Designing an antibody against a cobalamin binding intrinsic factor-like protein

The target is the cobalamin binding intrinsic factor-like protein of Pseudoliparis swirei, possibly a single domain of it: MATLLPAALLLLLLPGSPAQDPKQTPFSIMVSNSVKHTASRTFKASVSPGGILLGGMRRLQDSDDGFRFKYTEDVNYGPFLESVNGLAGCHDHRTYWELLVQKPNSHAIPLNVGIGCYIPSAGDVIILNFTKY

The starting antibody Fv, with heavy (H:) and light (L:) residues numbered sequentially along each chain and target residues left unprefixed, is: VH: EVQLVESGGGLVQPGGSLRLSCAASGFTISSYWMHWVRQAPGKGLEWVASINPGSGSTYYADSVKGRFTISADTSKNTAYLQMNSLRAEDTAVYYCARGTPVGSQSPLQRFDYWGQGTLVTVSS VL: DIQMTQSPSSLSASVGDRVTITCRASQSIGYFLAWYQQKPGKAPKLLIYSAVSLQSGVPSRFSGSRSGTDFTLTISSLQPEDFATYYCQQGFFFDPILTFGQGTKVEIK

Modelled complex:
Amino acid sequence: MATLLPAALLLLLLPGSPAQDPKQTPFSIMVSNSVKHTASRTFKASVSPGGILLGGMRRLQDSDDGFRFKYTEDVNYGPFLESVNGLAGCHDHRTYWELLVQKPNSHAIPLNVGIGCYIPSAGDVIILNFTKY
Amino acid sequence: EVQLVESGGGLVQPGGSLRLSCAASGFTISSYWMHWVRQAPGKGLEWVASINPGSGSTYYADSVKGRFTISADTSKNTAYLQMNSLRAEDTAVYYCARGTPVGSQSPLQRFDYWGQGTLVTVSS
Amino acid sequence: DIQMTQSPSSLSASVGDRVTITCRASQSIGYFLAWYQQKPGKAPKLLIYSAVSLQSGVPSRFSGSRSGTDFTLTISSLQPEDFATYYCQQGFFFDPILTFGQGTKVEIK
Repeated sequence: MATLLPAALLLLLLPGSPAQDPKQTPFSIMVSNSVKHTASRTFKASVSPGGILLGGMRRLQDSDDGFRFKYTEDVNYGPFLESVNGLAGCHDHRTYWELLVQKPNSHAIPLNVGIGCYIPSAGDVIILNFTKY
Repeated sequence: EVQLVESGGGLVQPGGSLRLSCAASGFTISSYWMHWVRQAPGKGLEWVASINPGSGSTYYADSVKGRFTISADTSKNTAYLQMNSLRAEDTAVYYCARGTPVGSQSPLQRFDYWGQGTLVTVSS
Repeated sequence: DIQMTQSPSSLSASVGDRVTITCRASQSIGYFLAWYQQKPGKAPKLLIYSAVSLQSGVPSRFSGSRSGTDFTLTISSLQPEDFATYYCQQGFFFDPILTFGQGTKVEIK
């Protein structure tokens, strides 16, 4: 018990005195398709406090084989959501992945910012909707 | 406080040239899309040109493409509109407007701050 | 190009009236629409962005809505300072061409 980290290690081992685990902000991601009649699917997600949506999407992808996405780095717009589960937006067909947020007891509204800027709140349902523009 | 001040308007003959300036204060123009929007006397608003001063990307309305050039000097915090081969239909008040923040991935360009405009009259 | 058609071109109303202005896009633009107010001799002022979101500092009597390609600006109880011309504007970031509606003039009855 005479190591350089015995107090910090002991705190991690004692009930009621943990190292400060970062609180996770729970939210949901719903994938929908307004172009075809496919059933929507909702995933549970989380971010560290102040974490951005892109981080939550990466974490979900790493933990759930049913969720995959791709984005591009745009010199003008930053990270831009290109595809979800192999379905990509297409300029020729004027399709893209629309971003909306539904807060508890509210209607869904469009996000003002993209996946690299939005900070989810607890209980948010982030809607990734494949639609025409 | 955010301010945009246009200058350089005036009377010019058809075929002439004019350079408008938009001096920005209260923000750094490299962080925002910058736009020119014009309004002919008694008419509606018409978008003219846009620039991302950080990347140098530029866009133009078809009515001005090839004749007008939007630019920015970030060291002076100023946007410019070089107008060449001017026509009578270019007569308008020209507004400078601040657009959406660069890199915010905002899907809609919107103009949250406007200058008071500078008048360009193209007449023989 | 995407055309934005506003209606009516003008209207007369009294203080306290509910006023509705419509803007129709020639094709789908999602929520990528803004509303502006312009008073004579002044620069336009942003009221609504993303079709439904109220700009900071804009009174809550202003609201926006979307139904497909039809967009509506509503003033729930018209005030004396609301007599102005109103414009819609689309600007989708994949299509860098920005277009305004023709304008709707709201006049005192």

All structures and binding effects here are computed with a model rather than measured.

The first design combines H:S57N, L:Y31D and L:S50N, and the computed result is weaker binding than at the start. In the starting design, H:S57 in CDR-H2 hydrogen-bonds to N76, L:Y31 in CDR-L1 lies against L100 and P110, and L:S50 in CDR-L2 meets P110. The variant cannot be placed reliably on the target, so its contacts are unknown, and no single replacement can be blamed. The starting design remains the incumbent, the best so far.

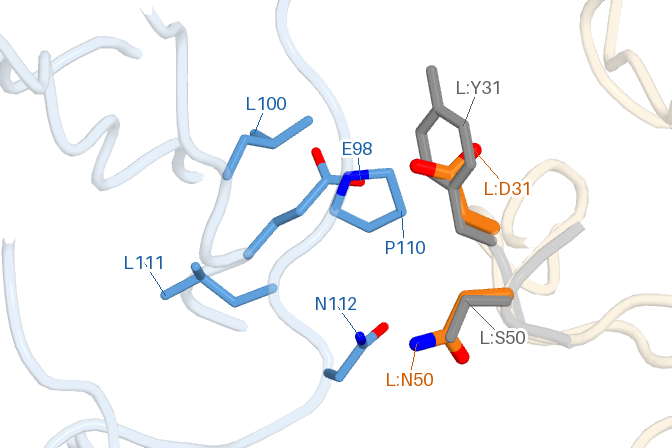
L:Y31D and L:S50N are laid onto the earlier pose near E98, L100, P110 and N112, with old side chains gray, new ones orange and target residues blue. Each close-up shows one of several predicted models, with close polar atoms joined by dashes; the description keeps to bonds found in a majority of the models.

With H:S57P, the complex is predicted to form less readily than the incumbent's. Again no trustworthy pose emerges. Proline lacks the hydroxyl that serine offers N76 and also restricts the backbone, and either could unsettle CDR-H2. Serine stays.

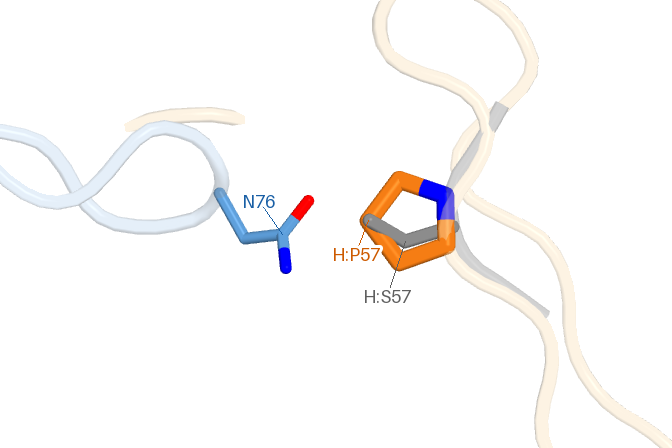
H:S57P is laid onto the earlier pose beside N76.

Next come L:S28T, L:S53R and L:F94L together, and this design is predicted to bind more strongly than the incumbent. In CDR-L1, L:T28 keeps the contact with Y133 but loses serine's hydrogen bond to the K132 backbone. In CDR-L2, where L:S53 only grazed N112, the long L:R53 rests against I109 and N112 and hydrogen-bonds to the P110 backbone. In CDR-L3, L:L94 holds F80 and Y133 but gives up Y96. This comparison cannot divide the credit, and all three replacements are carried forward.

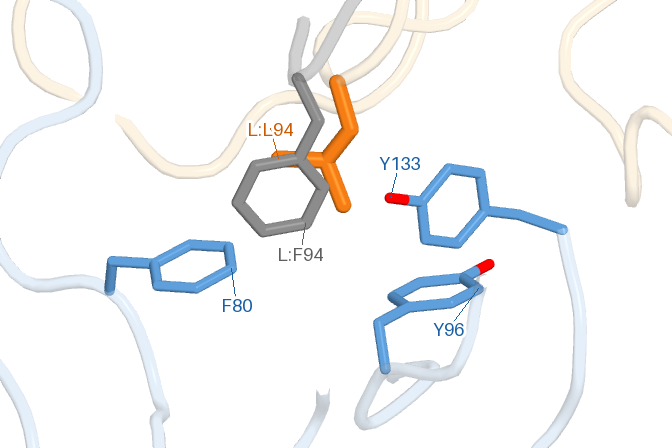
L:F94L is shown with F80, Y96 and Y133.

The H:S55R variant is expected to engage the target less strongly than the incumbent does. Both side chains touch V75 from CDR-H2, but only serine hydrogen-bonds to N76. Although H:Y59 picks up a bond to N76, H:G103 loses its backbone bond to that residue and H:W33 loses contact with Y77. The bulky arginine seems to disturb a close fit around this target loop, and it is not kept.

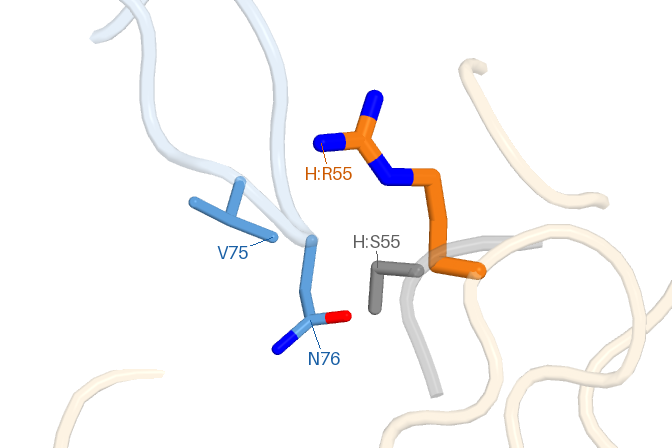
H:S55R is shown with V75 and N76.

Once L:S50L is introduced, the modelled interaction strengthens greatly. The incumbent's serine hardly reaches P110, whereas leucine settles against N112, while H:S106 loses its hydrogen bond to the N112 backbone. A larger nonpolar side chain may cover this part of the target more fully, though the benefit could depend on the surrounding loops. This design becomes the incumbent.

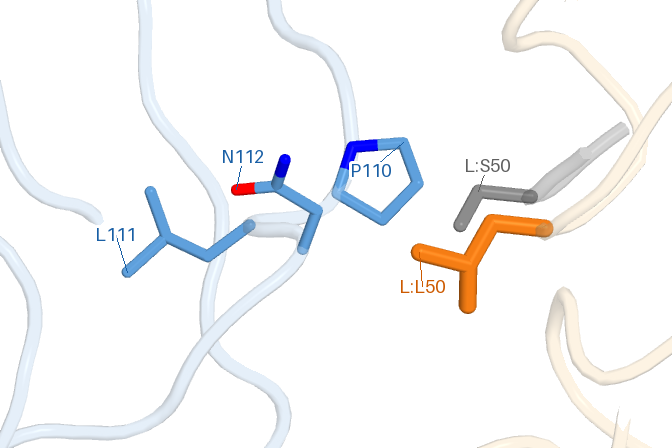
L:S50L is shown with P110, L111 and N112.

The predicted effect of L:R53M is to weaken binding. Arginine hydrogen-bonds to the P110 backbone and lies against N112, whereas methionine touches only I109, and neighbouring L:V52 loses contact with P110. Methionine has reach but cannot donate a hydrogen bond to a backbone carbonyl, which probably matters here. New contacts from H:S104, H:Q105 and H:S106 in CDR-H3 do not make up the difference, so arginine stays.

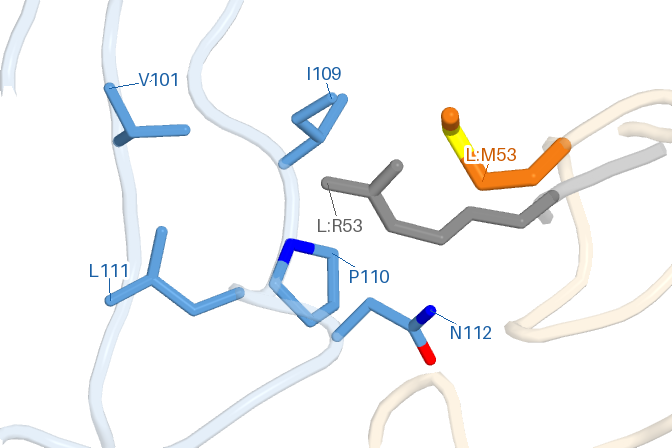
L:R53M is shown with I109, P110 and N112.

For L:Y31I, the calculation gives much weaker binding than the incumbent's. Tyrosine packs against P110, and with isoleucine the complex has no dependable pose. Aromatic rings often stack well on proline, and a shorter, branched side chain may be unable to supply that flat surface. This also fits the first design, which put aspartate here among other replacements. Tyrosine is retained.

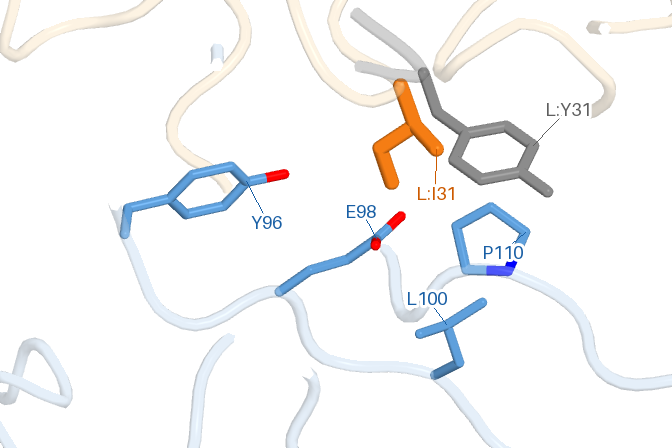
L:Y31I is shown with Y96, E98, L100 and P110.

With L:R53T, the complex is expected to form less readily than the incumbent's. Threonine makes no lasting target contact, so arginine's bond to the P110 backbone and its packing on N112 both disappear. L:L50 gains contact with P110, H:Q105 with Y77 and H:S106 with the N112 backbone, without rescuing the design. Taken with methionine, this suggests that the position needs both length and a hydrogen-bond donor. Arginine stays.

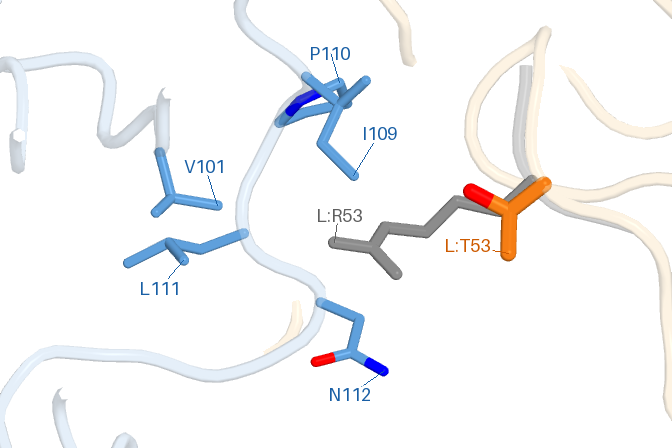
L:R53T is shown with I109, P110 and N112.

The next design, L:L94F, is predicted to bind more weakly than the incumbent. It restores the original phenylalanine, which touches F80 and Y133 just as leucine does, and H:S104 even gains a backbone bond with G114. The contacts therefore do not explain the loss. The single reversal does show that the model prefers leucine in this setting, and leucine is kept.

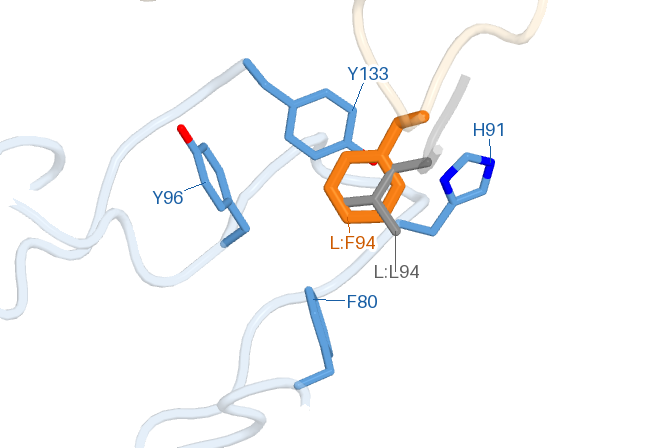
L:L94F is shown with F80, H91, Y96 and Y133.

The L:F93E variant is computed to engage the target far less strongly than the incumbent does. This CDR-L3 phenylalanine lies against the rings of Y77 and F80. Glutamate still touches Y77 and hydrogen-bonds to it through its own backbone, but loses F80. The likely cost is twofold: aromatic packing is lost, and a charge is placed on a largely nonpolar patch. Phenylalanine stays.

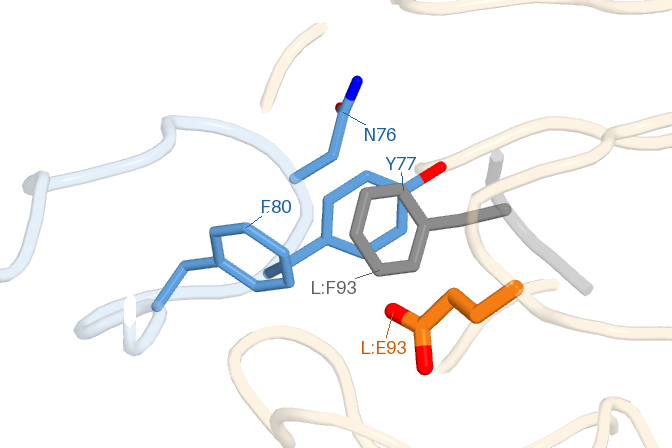
L:F93E is shown with N76, Y77 and F80.

Once H:Q105G is introduced, the predicted interaction strengthens. Removing this CDR-H3 side chain gives up packing on F80 and L99, but the backbone-to-backbone bond with Y77 survives and is joined by further hydrogen bonding to Y77. Next door, H:S104 gains a backbone bond with G114 and H:S106 bonds to the N112 backbone. Glycine's small size and flexibility plausibly let the loop sit better against the target. This design becomes the incumbent.

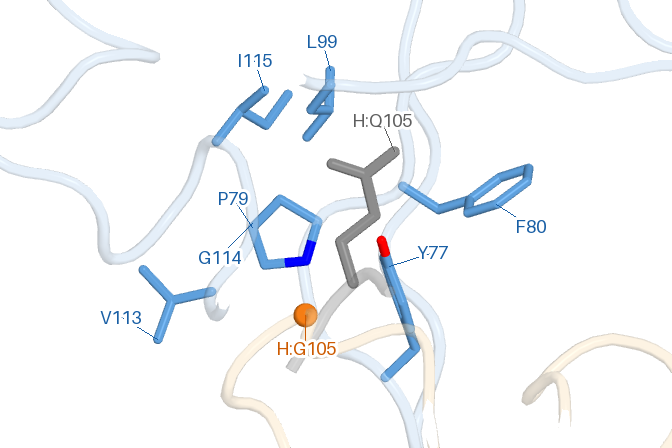
H:Q105G is shown with Y77, F80, L99 and G114.

In the model, H:V102T leaves binding about as it is. Valine and threonine have similar shapes, and from this CDR-H3 position each only brushes N76, so the new hydroxyl apparently finds little to do. Elsewhere, L:L94 gains contact with Y96 and H:G105 loses some of its hydrogen bonding to Y77. The incumbent stands.

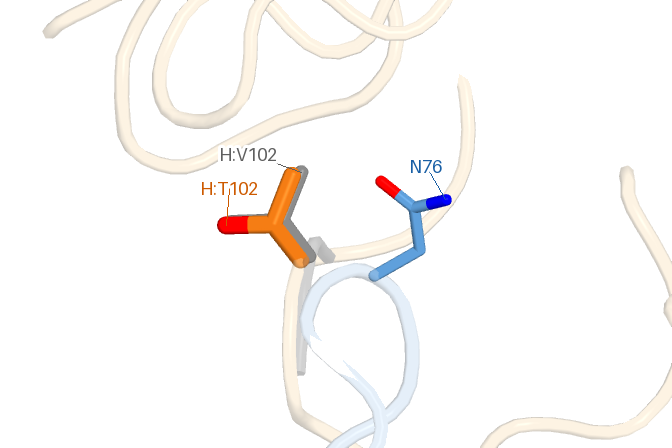
H:V102T is shown beside N76.

For H:Y59K, computed binding is essentially the same as the incumbent's. The CDR-H2 tyrosine makes only glancing contact with N76, and lysine makes no steady contact at all, while H:G105 gains a backbone bond with G114. A position at the rim of the interface can evidently tolerate quite different chemistry. The replacement is not adopted.

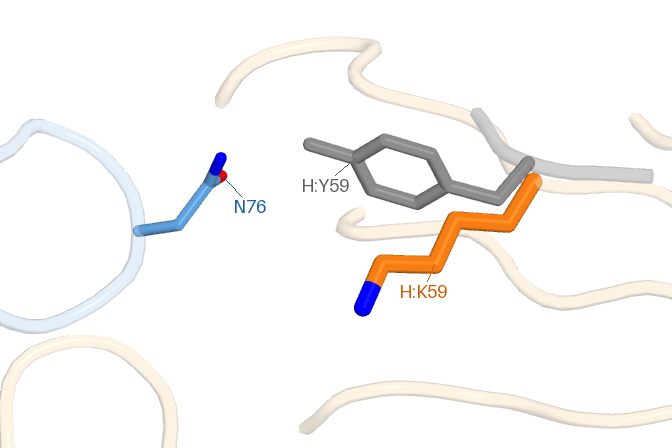
H:Y59K is shown beside N76.

With H:V102T, H:L108S and L:L50S together, the complex is predicted to form about as readily as the incumbent's. Position H:102 still only brushes N76, and neither leucine nor serine at H:108 in CDR-H3 holds a target contact. L:S50 gives up leucine's packing on N112 and scarcely reaches P110, while H:G105 gains a backbone bond with G114. Given the large earlier gain from L:S50L, the tie is surprising. Glycine at H:105 may have made the leucine less important, or the accompanying replacements may compensate, but this design cannot distinguish the two. The incumbent is kept.

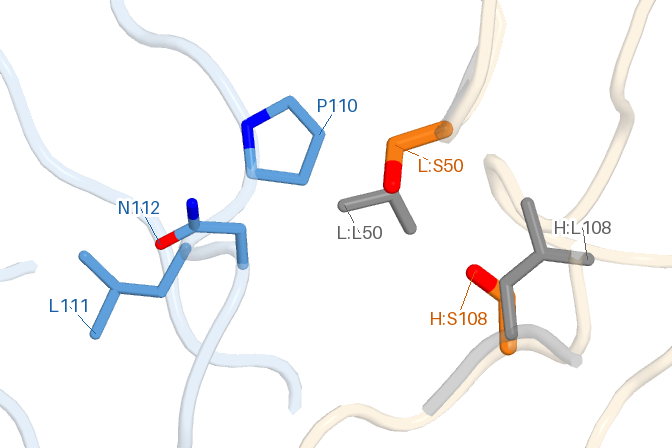
L:L50S and H:L108S are shown with P110, L111 and N112.

The best design overall carries H:Q105G, L:S28T, L:S50L, L:S53R and L:F94L. It has a confidently modelled interface and is predicted to bind far more strongly than the starting antibody.

Its sequence is: VH: EVQLVESGGGLVQPGGSLRLSCAASGFTISSYWMHWVRQAPGKGLEWVASINPGSGSTYYADSVKGRFTISADTSKNTAYLQMNSLRAEDTAVYYCARGTPVGSGSPLQRFDYWGQGTLVTVSS VL: DIQMTQSPSSLSASVGDRVTITCRASQTIGYFLAWYQQKPGKAPKLLIYLAVRLQSGVPSRFSGSRSGTDFTLTISSLQPEDFATYYCQQGFFLDPILTFGQGTKVEIK

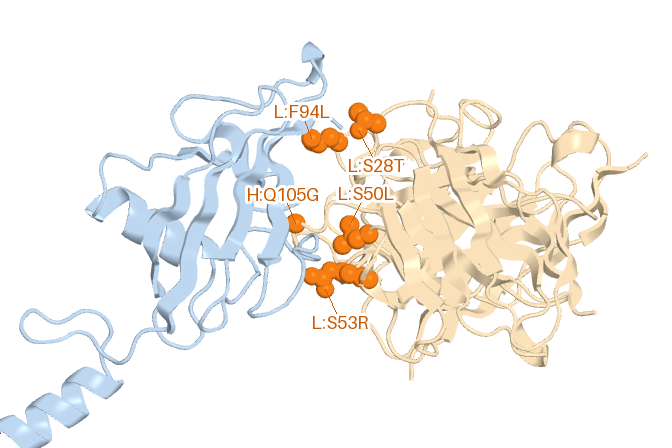
The final complex is shown with the target pale blue, the binder pale orange and side chains that differ from the start as orange spheres.

On the heavy chain, the predictions favor small residues that fit closely against the target's loops. N76 packs against H:W33 and hydrogen-bonds with H:N52, H:S55, H:S57 and the backbone of H:G103. Glycine at H:105 bonds to Y77, flanked by serines that bond to the backbone at G114 and N112. Arginine at H:55 and proline at H:57 are best avoided, whereas H:59 and H:102 tolerate the replacements tried without gaining from them.

On the light chain, the predictions favor aromatic and nonpolar packing: tyrosine at L:31 against E98, L100 and P110, phenylalanine at L:93 against Y77 and F80, and leucine rather than phenylalanine at L:94 against F80 and Y133. L:F32 and L:F92 cover Y96, and L:D95 forms a salt bridge with R94, though none of these was varied. Near I109, P110 and N112, the model prefers a long hydrogen-bond donor, arginine, to methionine or threonine at L:53, and favors leucine at L:50 in a way that depends on context. Above all, the predictions argue against giving up the rings at L:31 and L:93, where isoleucine and glutamate respectively bring the largest computed losses.